Designing a minibinder against a xylose isomerase-like TIM barrel protein

The starting design is a 69-residue minibinder that lays two helices and a short tail across its target, a xylose isomerase-like TIM barrel domain-containing protein from Gammaproteobacteria. All structures and binding effects here are computed, not measured in a laboratory.

Target sequence: MKNLNIGVRAHDFAPGTPEQVADDLSQYPISCVQLAPLKSFPYLEEGPTRLTKAYAHRTRDAFAAKGLQIGVLGCYINPVHPDPASREASLSWFEKHLELAASFGCNIVGTETGSRNADCTFHPDNLTGSAFDDLVESVSRLAATAEKYQVNVGIEGVAYHHIINSPERMAEMLKQVNSPYMKVIYDPVNLYPQIMMAKQEDELDKSFDLFGDAIVAFHSKDFVLNNHNKEGDLPSGTGSMNHHYLLRWIQNNTPDVPVILENTNCNNVSSVLNFMQSQLTI

Starting binder: SGEEELDKAPKEFEEKMKEFQEQFSELEENGASKEEYDELKDEFEKFMKDTDDWLDDFQKKHPELFENY

Co-folded model of the target and the binder:
């Protein structure tokens, strides 16, 4: 992919050992991956204490031997979980990923912002000032740990369902945390309600103005405007997202930042990569 | 016109979302009753549904405004 760092989520492909996963992914013309270790490596699913520096180094080496960089570690937690013990466990688990990130060869650990419902479904309390303040407290702790290990926390917003449900709330969270290690994973399909995507170029411009300098990774997927596709279960090139507008901005401003294809698997990855290339040549 | 409606609707949605966020925060700060809270929740959910329904109908009436994406 010309002048862009295009990758996939590793767990949308076959699980296995680090060497098996890297070998499988190496058959595609990608340069990076987003890796959630427990989702790709069954060995770790049997016991999360098996996630060690040695396993992280082994994973980095296996991927590097196939020309793959781990661009994002996915550790999606509920940082405002209604049960305090569960919230603490989630934050500690994220901090373990921050500690191990360099051993994976990765400088970004990503999460969404959660909900007052444990399963991250919408709760009206997500719209309150106290829910926002609790998010800022949680991610400020993560930012302090991120500074210790010199690794970025990447925050992804989700319209309607989660605490950060708009570009303005993203910008306010960044301002209140006030850390150079607090960054953004930008998924425009996730960040906006469908009505806002009717004028998507205006919304992208607003987001670029508000937090463009903080973006360390992108997620690329697609949507159609209907009753149920707001969450974007569609591969890029199959809906209404203006990928050309997005990719032109990336190429001109942050060409080395990972662009992770979502809803992309062995059955469609070649089509999606061809589509992405077509959007760069306009 | 359809173009004027399409330009205006996202801005009106954004304003309404800010109003709901302020209202939920105000109810929390003021210790509002469960009934007041549930009424606002129902209004919010209706607003979200009405917005989605409006967009679906609008796309059917004005498909030309969406064909370039």
């Amino acid at each position: 992919m010309k002048n862009l760092n295009i990758g996939v989520r590793a767990h949308d492909f076959a699980p296995g050992t680090p060497e098996q996963v890297a070998d499988d992914l190496s058959q595609y013309p990608i340069s990076c991956v987003q890796l959630a270790p427990l989702k790709s490596f069954p060995y770790l699913e049997e016991g999360p204490t098996r996630l060690t520096k040695a396993y992280a180094h082994r994973t980095r080496d296996a991927f590097a031997a196939k020309g793959l960089q781990i661009g994002v570690l996915g550790c999606y937690i509920n940082p405002v979980h209604p049960d305090p013990a569960s919230r603490e466990a989630s934050l500690s688990w994220f901090e373990k990923h921050l500690e191990l990130a360099a051993s994976f060869g990765c400088n970004i650990v990503g999460t969404e912002t959660g909900s007052r419902n444990a399963d991250c479904t919408f709760h009206p309390d997500n719209l309150t000032g106290s829910a926002f303040d609790d998010l800022v407290e949680s991610v400020s702790r993560l930012a302090a740990t991120a500074e210790k290990y010199q690794v970025n926390v990447g925050i992804e917003g989700v319209a309607y369902h989660h605490i950060i449900n708009s570009p303005e709330r993203m910008a306010e969270m960044l301002k209140q945390v006030n850390s150079p290690y607090m960054k953004v994973i930008y998924d425009p399909v996730n960040l906006y309600p469908q009505i806002m995507m009717a004028k998507q170029e205006d919304e992208l411009d607003k987001s670029f103005d508000l937090f463009g300098d903080a973006i360390v990774a992108f997620h690329s997927k697609d949507f159609v405007l209907n009753n149920h596709n707001k969450e974007g279960d569609l591969p890029s090139g199959t809906g209404s997202m203006n990928h050309h507008y997005l990719l032109r901005w990336i190429q001109n401003n942050t060409p080395d930042v990972p662009v992770i294809l979502e809803n992309t698997n062995c059955n469609n990855v070649s089509s999606v990569l061809n589509f992405m290339q077509s959007q760069l040549t306009i | 016109s359809g173009e004027e409606e399409l330009d205006k609707a996202p801005k009106e949605f954004e304003e309404k979302m800010k109003e709901f966020q302020e209202q939920f925060s105000e109810l929390e700060e003021n210790g509002a009753s469960k009934e007041e809270y549930d009424e606002l929740k129902d209004e919010f959910e209706k607003f979200m549904k009405d917005t989605d329904d409006w967009l679906d109908d609008f796309q059917k009436k004005h498909p030309e405004l969406f064909e370039n994406y």

At one end of the interface, binder residues P10, F13 and W54 gather around a hydrophobic patch formed by target P193, I195 and M196. At the other, binder F24 and F44 cover target F122, P124, L127 and Y160. Each trial modifies the best design so far, the incumbent, and every substitution is in the binder.

Trial 1 makes L55I/Y69A, and the modeled complex is destabilized. In the second helix, I55 keeps leucine's contact with target I195 but loses target Q194. In the tail, Y69 lies against target Q200, E201, S240 and N242, a surface alanine hardly reaches. Either loss of packing could be responsible.

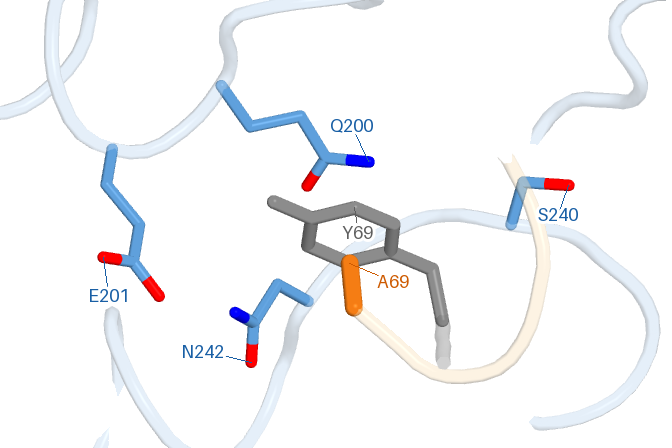
Y69A near target Q200, E201, S240 and N242, with the old side chain gray, the new one orange and target residues blue. The close-ups each come from a single predicted structure, whose polar contacts are dashed; the text counts only contacts that most of the models share.

In trial 2, D56N/Q59W is predicted to reduce affinity. Binder position 56 shifts its contact from target N226 to N227, while the much larger W59 finds only the partner glutamine already had, target L225. Hydrogen bonds form elsewhere, but binder Y37 loses its bonds to target D125, so the contacts offer no clear cause.

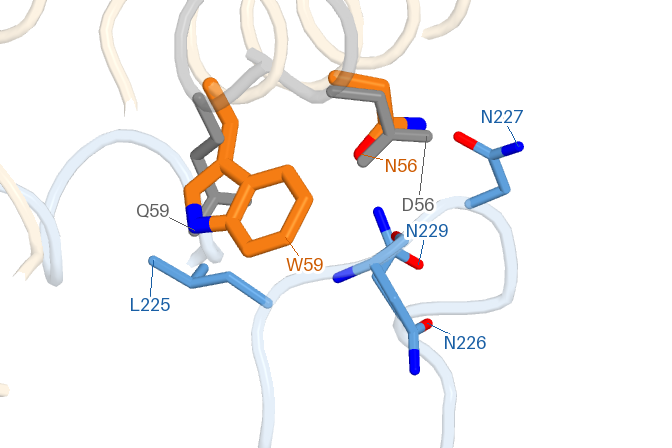
D56N/Q59W beside target L225, N226, N227 and N229.

Introducing F44Y/Y69L in trial 3 is expected to leave binding about the same, and the incumbent stays. Y44 holds on to target F122 and L127 but gives up target Y160, and L69 finds no lasting partner. The tail tyrosine's packing may therefore be dispensable, unless Y44 is compensating for it.

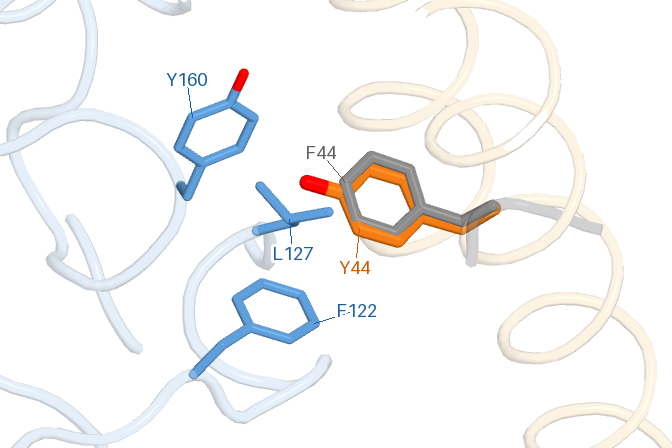
F44Y with target F122, L127 and Y160.

Trial 4 tries P10Y/D56H, and the predicted effect on affinity is detrimental. Y10 retains proline's contacts with target M196 and K199 and adds a hydrogen bond to target E203, while H56 still meets target N226. Binder Y37 loses its hydrogen bonds to target D125, but that also happens without a net penalty in trial 3. Extra contacts evidently do not guarantee a better design.

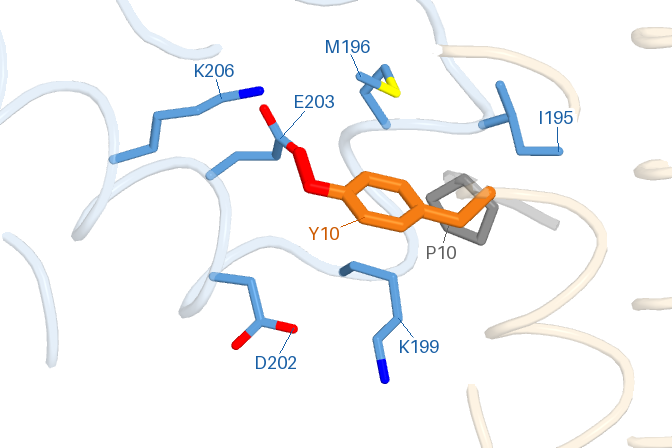
P10Y among target I195, M196, K199, D202, E203 and K206.

Relative to the incumbent, L6Q/E28T in trial 5 makes the predicted interaction far weaker. Beforehand, L6 rests against target K199, and E28 hydrogen-bonds to the side chain and backbone of target S130. The variant cannot be placed reliably on the target, so its contacts are unknown. Disturbing both ends of the first helix at once may be too much.

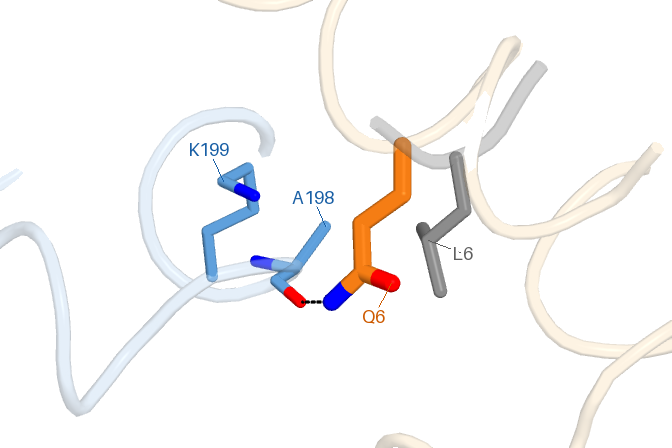
L6Q next to target A198 and K199.

In trial 6, E28K/F44Y is predicted to outperform the incumbent. K28 trades the hydrogen bonds to target S130 for a salt bridge with target D125, and Y44 again sits on target F122 and L127. Offering a positive charge to that aspartate is a plausible source of the gain, though neither substitution is tested alone. Both carry forward.

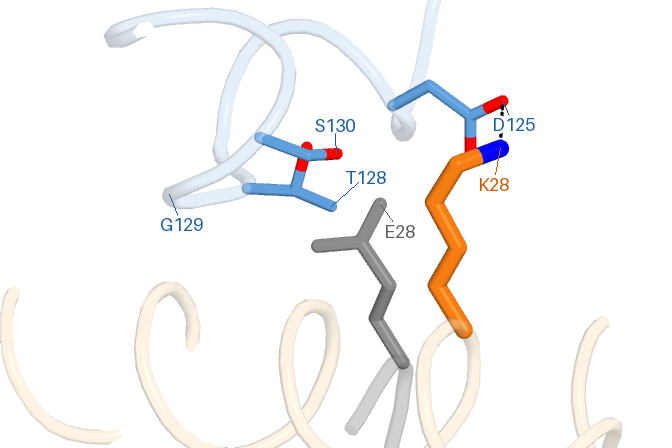
E28K with target D125, T128, G129 and S130.

When F13V/Q21G is modeled in trial 7, the complex is greatly destabilized. Valine still touches target I195 and M196 but falls short of target P193, which the phenylalanine ring reaches. G21 only grazes target L127, where glutamine packed. Both substitutions shrink the contact surface, and glycine may also loosen the first helix.

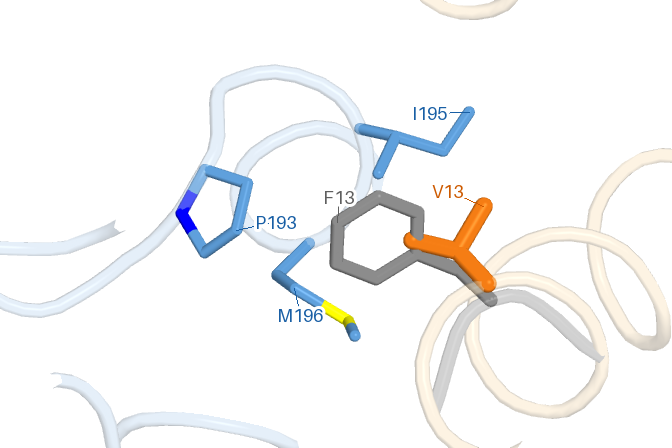
F13V against target P193, I195 and M196.

Trial 8's E14L/F24N is predicted to reduce affinity sharply, and no dependable bound arrangement emerges. Binder E14 sits near the like charges of target E168 and E203, but it also forms a salt bridge with target K206, which leucine cannot. F24 covers target P124 and L127, a nonpolar surface that probably suits a small, polar asparagine poorly.

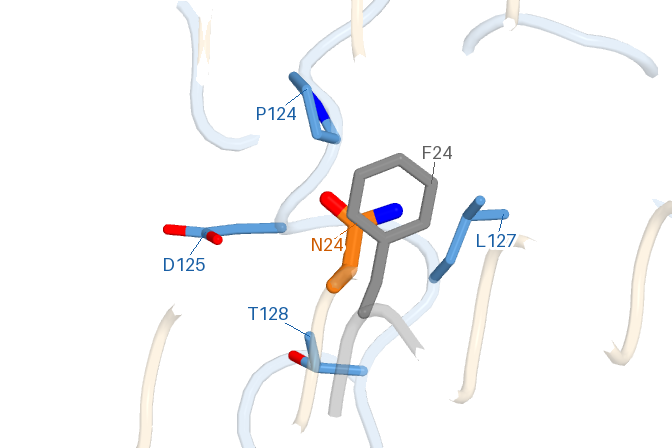
F24N near target P124, D125, L127 and T128.

Introducing P10F/Y44F in trial 9 is expected to lower binding greatly. In the incumbent, P10 touches only target M196. F10 extends to target K199 and E203, while neighboring binder A9 loses target I195. Restoring F44 keeps the contacts with target F122 and L127. One possible problem is the bulky ring at position 10 lying among charged side chains.

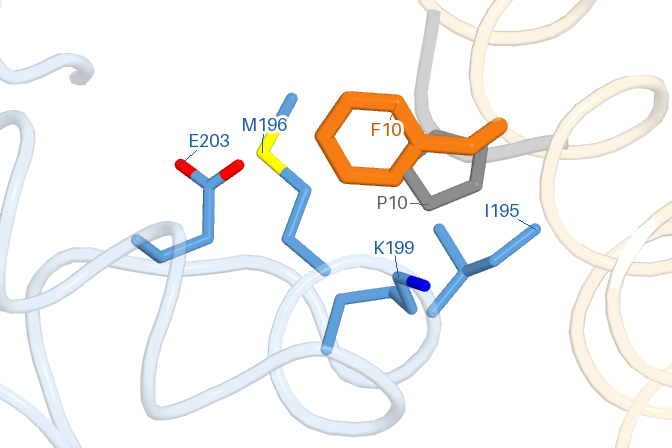
P10F with target I195, M196, K199 and E203.

Trial 10 makes P10F/Y37L, and the computed effect on affinity is strongly detrimental. F10 makes the same contacts as before, and L37 loses the tyrosine's light touch on target P124 and D125. Every variant with an aromatic residue at position 10 has now fared worse, which casts suspicion on the ring, although each carries a second substitution.

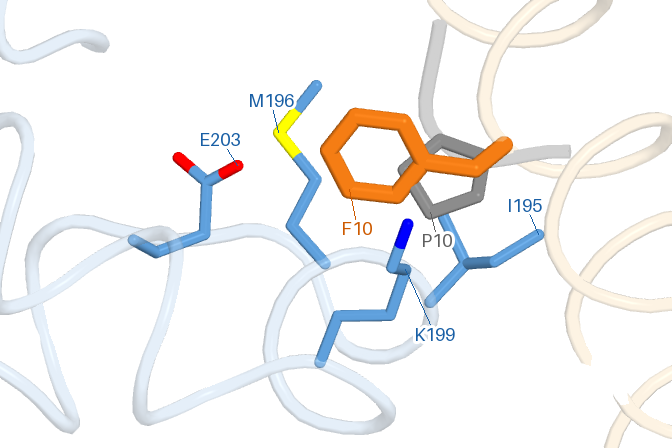
P10F beside target I195, M196, K199 and E203.

In trial 11, P10I/E45F makes the predicted interaction stronger than the incumbent's. I10 contacts target I195, M196 and K199, reaching across the hydrophobic patch where the aromatic rings extended toward target E203. F45 replaces a glutamate that had no stable partner and settles against target F122. Binder E3 also gains a salt bridge with target K199. Better nonpolar packing at either end could explain the result, and both substitutions are kept.

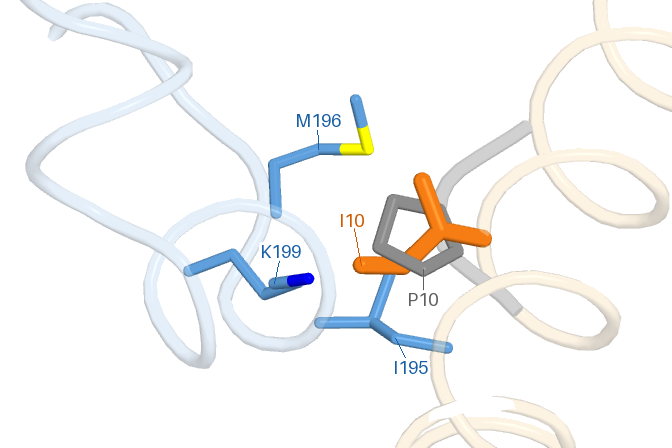
P10I against target I195, M196 and K199.

Trial 12, A9Y/K28Y, is predicted to underperform the incumbent by a wide margin. Y9 makes fuller contact with target I195 than alanine does. Y28 keeps target T128 and hydrogen-bonds to target S130, but the salt bridge to target D125 disappears. That fits a useful role for lysine's charge, though the added bulk at position 9 could also hurt.

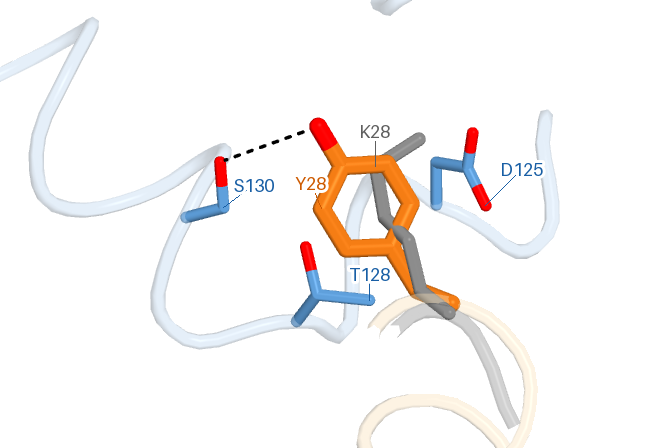
K28Y with target D125, T128 and S130.

With E12D/Q21E modeled in trial 13, the complex is stabilized. Binder position 12 has no persistent target contact before or after. E21 preserves glutamine's packing against target L127 and adds a salt bridge with target R169. Gaining a complementary charge with almost no change in shape is the likelier explanation, although D12 may contribute indirectly. Both join the incumbent.

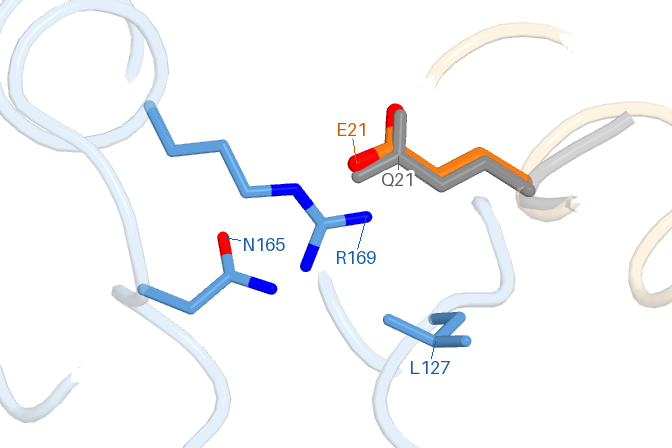
Q21E near target L127, N165 and R169.

In trial 14, L6A/F13V is predicted to be an affinity-reducing change. A6 keeps target K199 but loses target A198, and V13 retains target I195 while losing target P193 and M196. As in trial 7, smaller side chains seem to leave this surface poorly covered, and the incumbent stays.

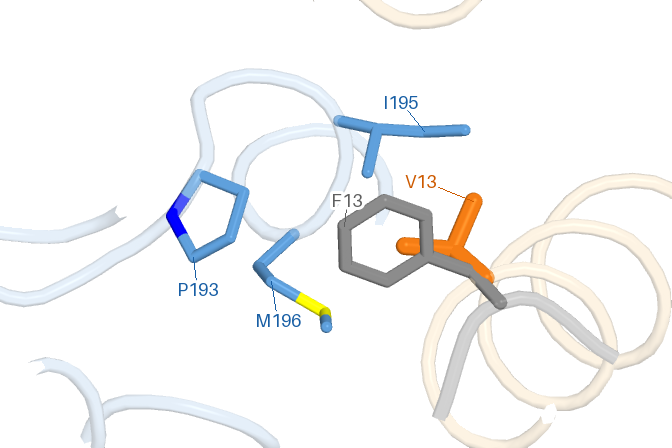
F13V beside target P193, I195 and M196.

The best design overall comes from trial 13. It carries P10I/E12D/Q21E/E28K/F44Y/E45F and is predicted to bind far better than the start, with a confidently modeled interface.

Final binder: SGEEELDKAIKDFEEKMKEFEEQFSELKENGASKEEYDELKDEYFKFMKDTDDWLDDFQKKHPELFENY

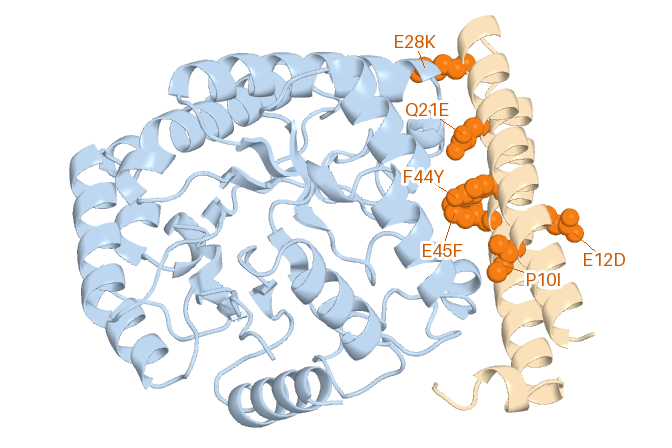
The whole final complex, with the target pale blue, the binder pale orange and side chains that differ from the start as orange spheres.

For this target, the predictions favor covering two hydrophobic patches and matching the charges around them, though paired substitutions make each position's role an inference. The patch at target P193, I195 and M196 appears to want an aliphatic side chain such as isoleucine at binder position 10 and a full phenylalanine ring at 13, with binder L6 alongside. The patch at target F122, P124 and L127 suits aromatics at binder positions 24, 44 and 45. Around them, the favored design pairs binder K28 with target D125, binder E21 with target R169, and binder E14 with target K206.

The predictions argue against aromatic rings at binder position 10, threonine or tyrosine at 28, glycine at 21, and smaller or polar replacements for the binder's hydrophobic anchors L6, F13 and F24.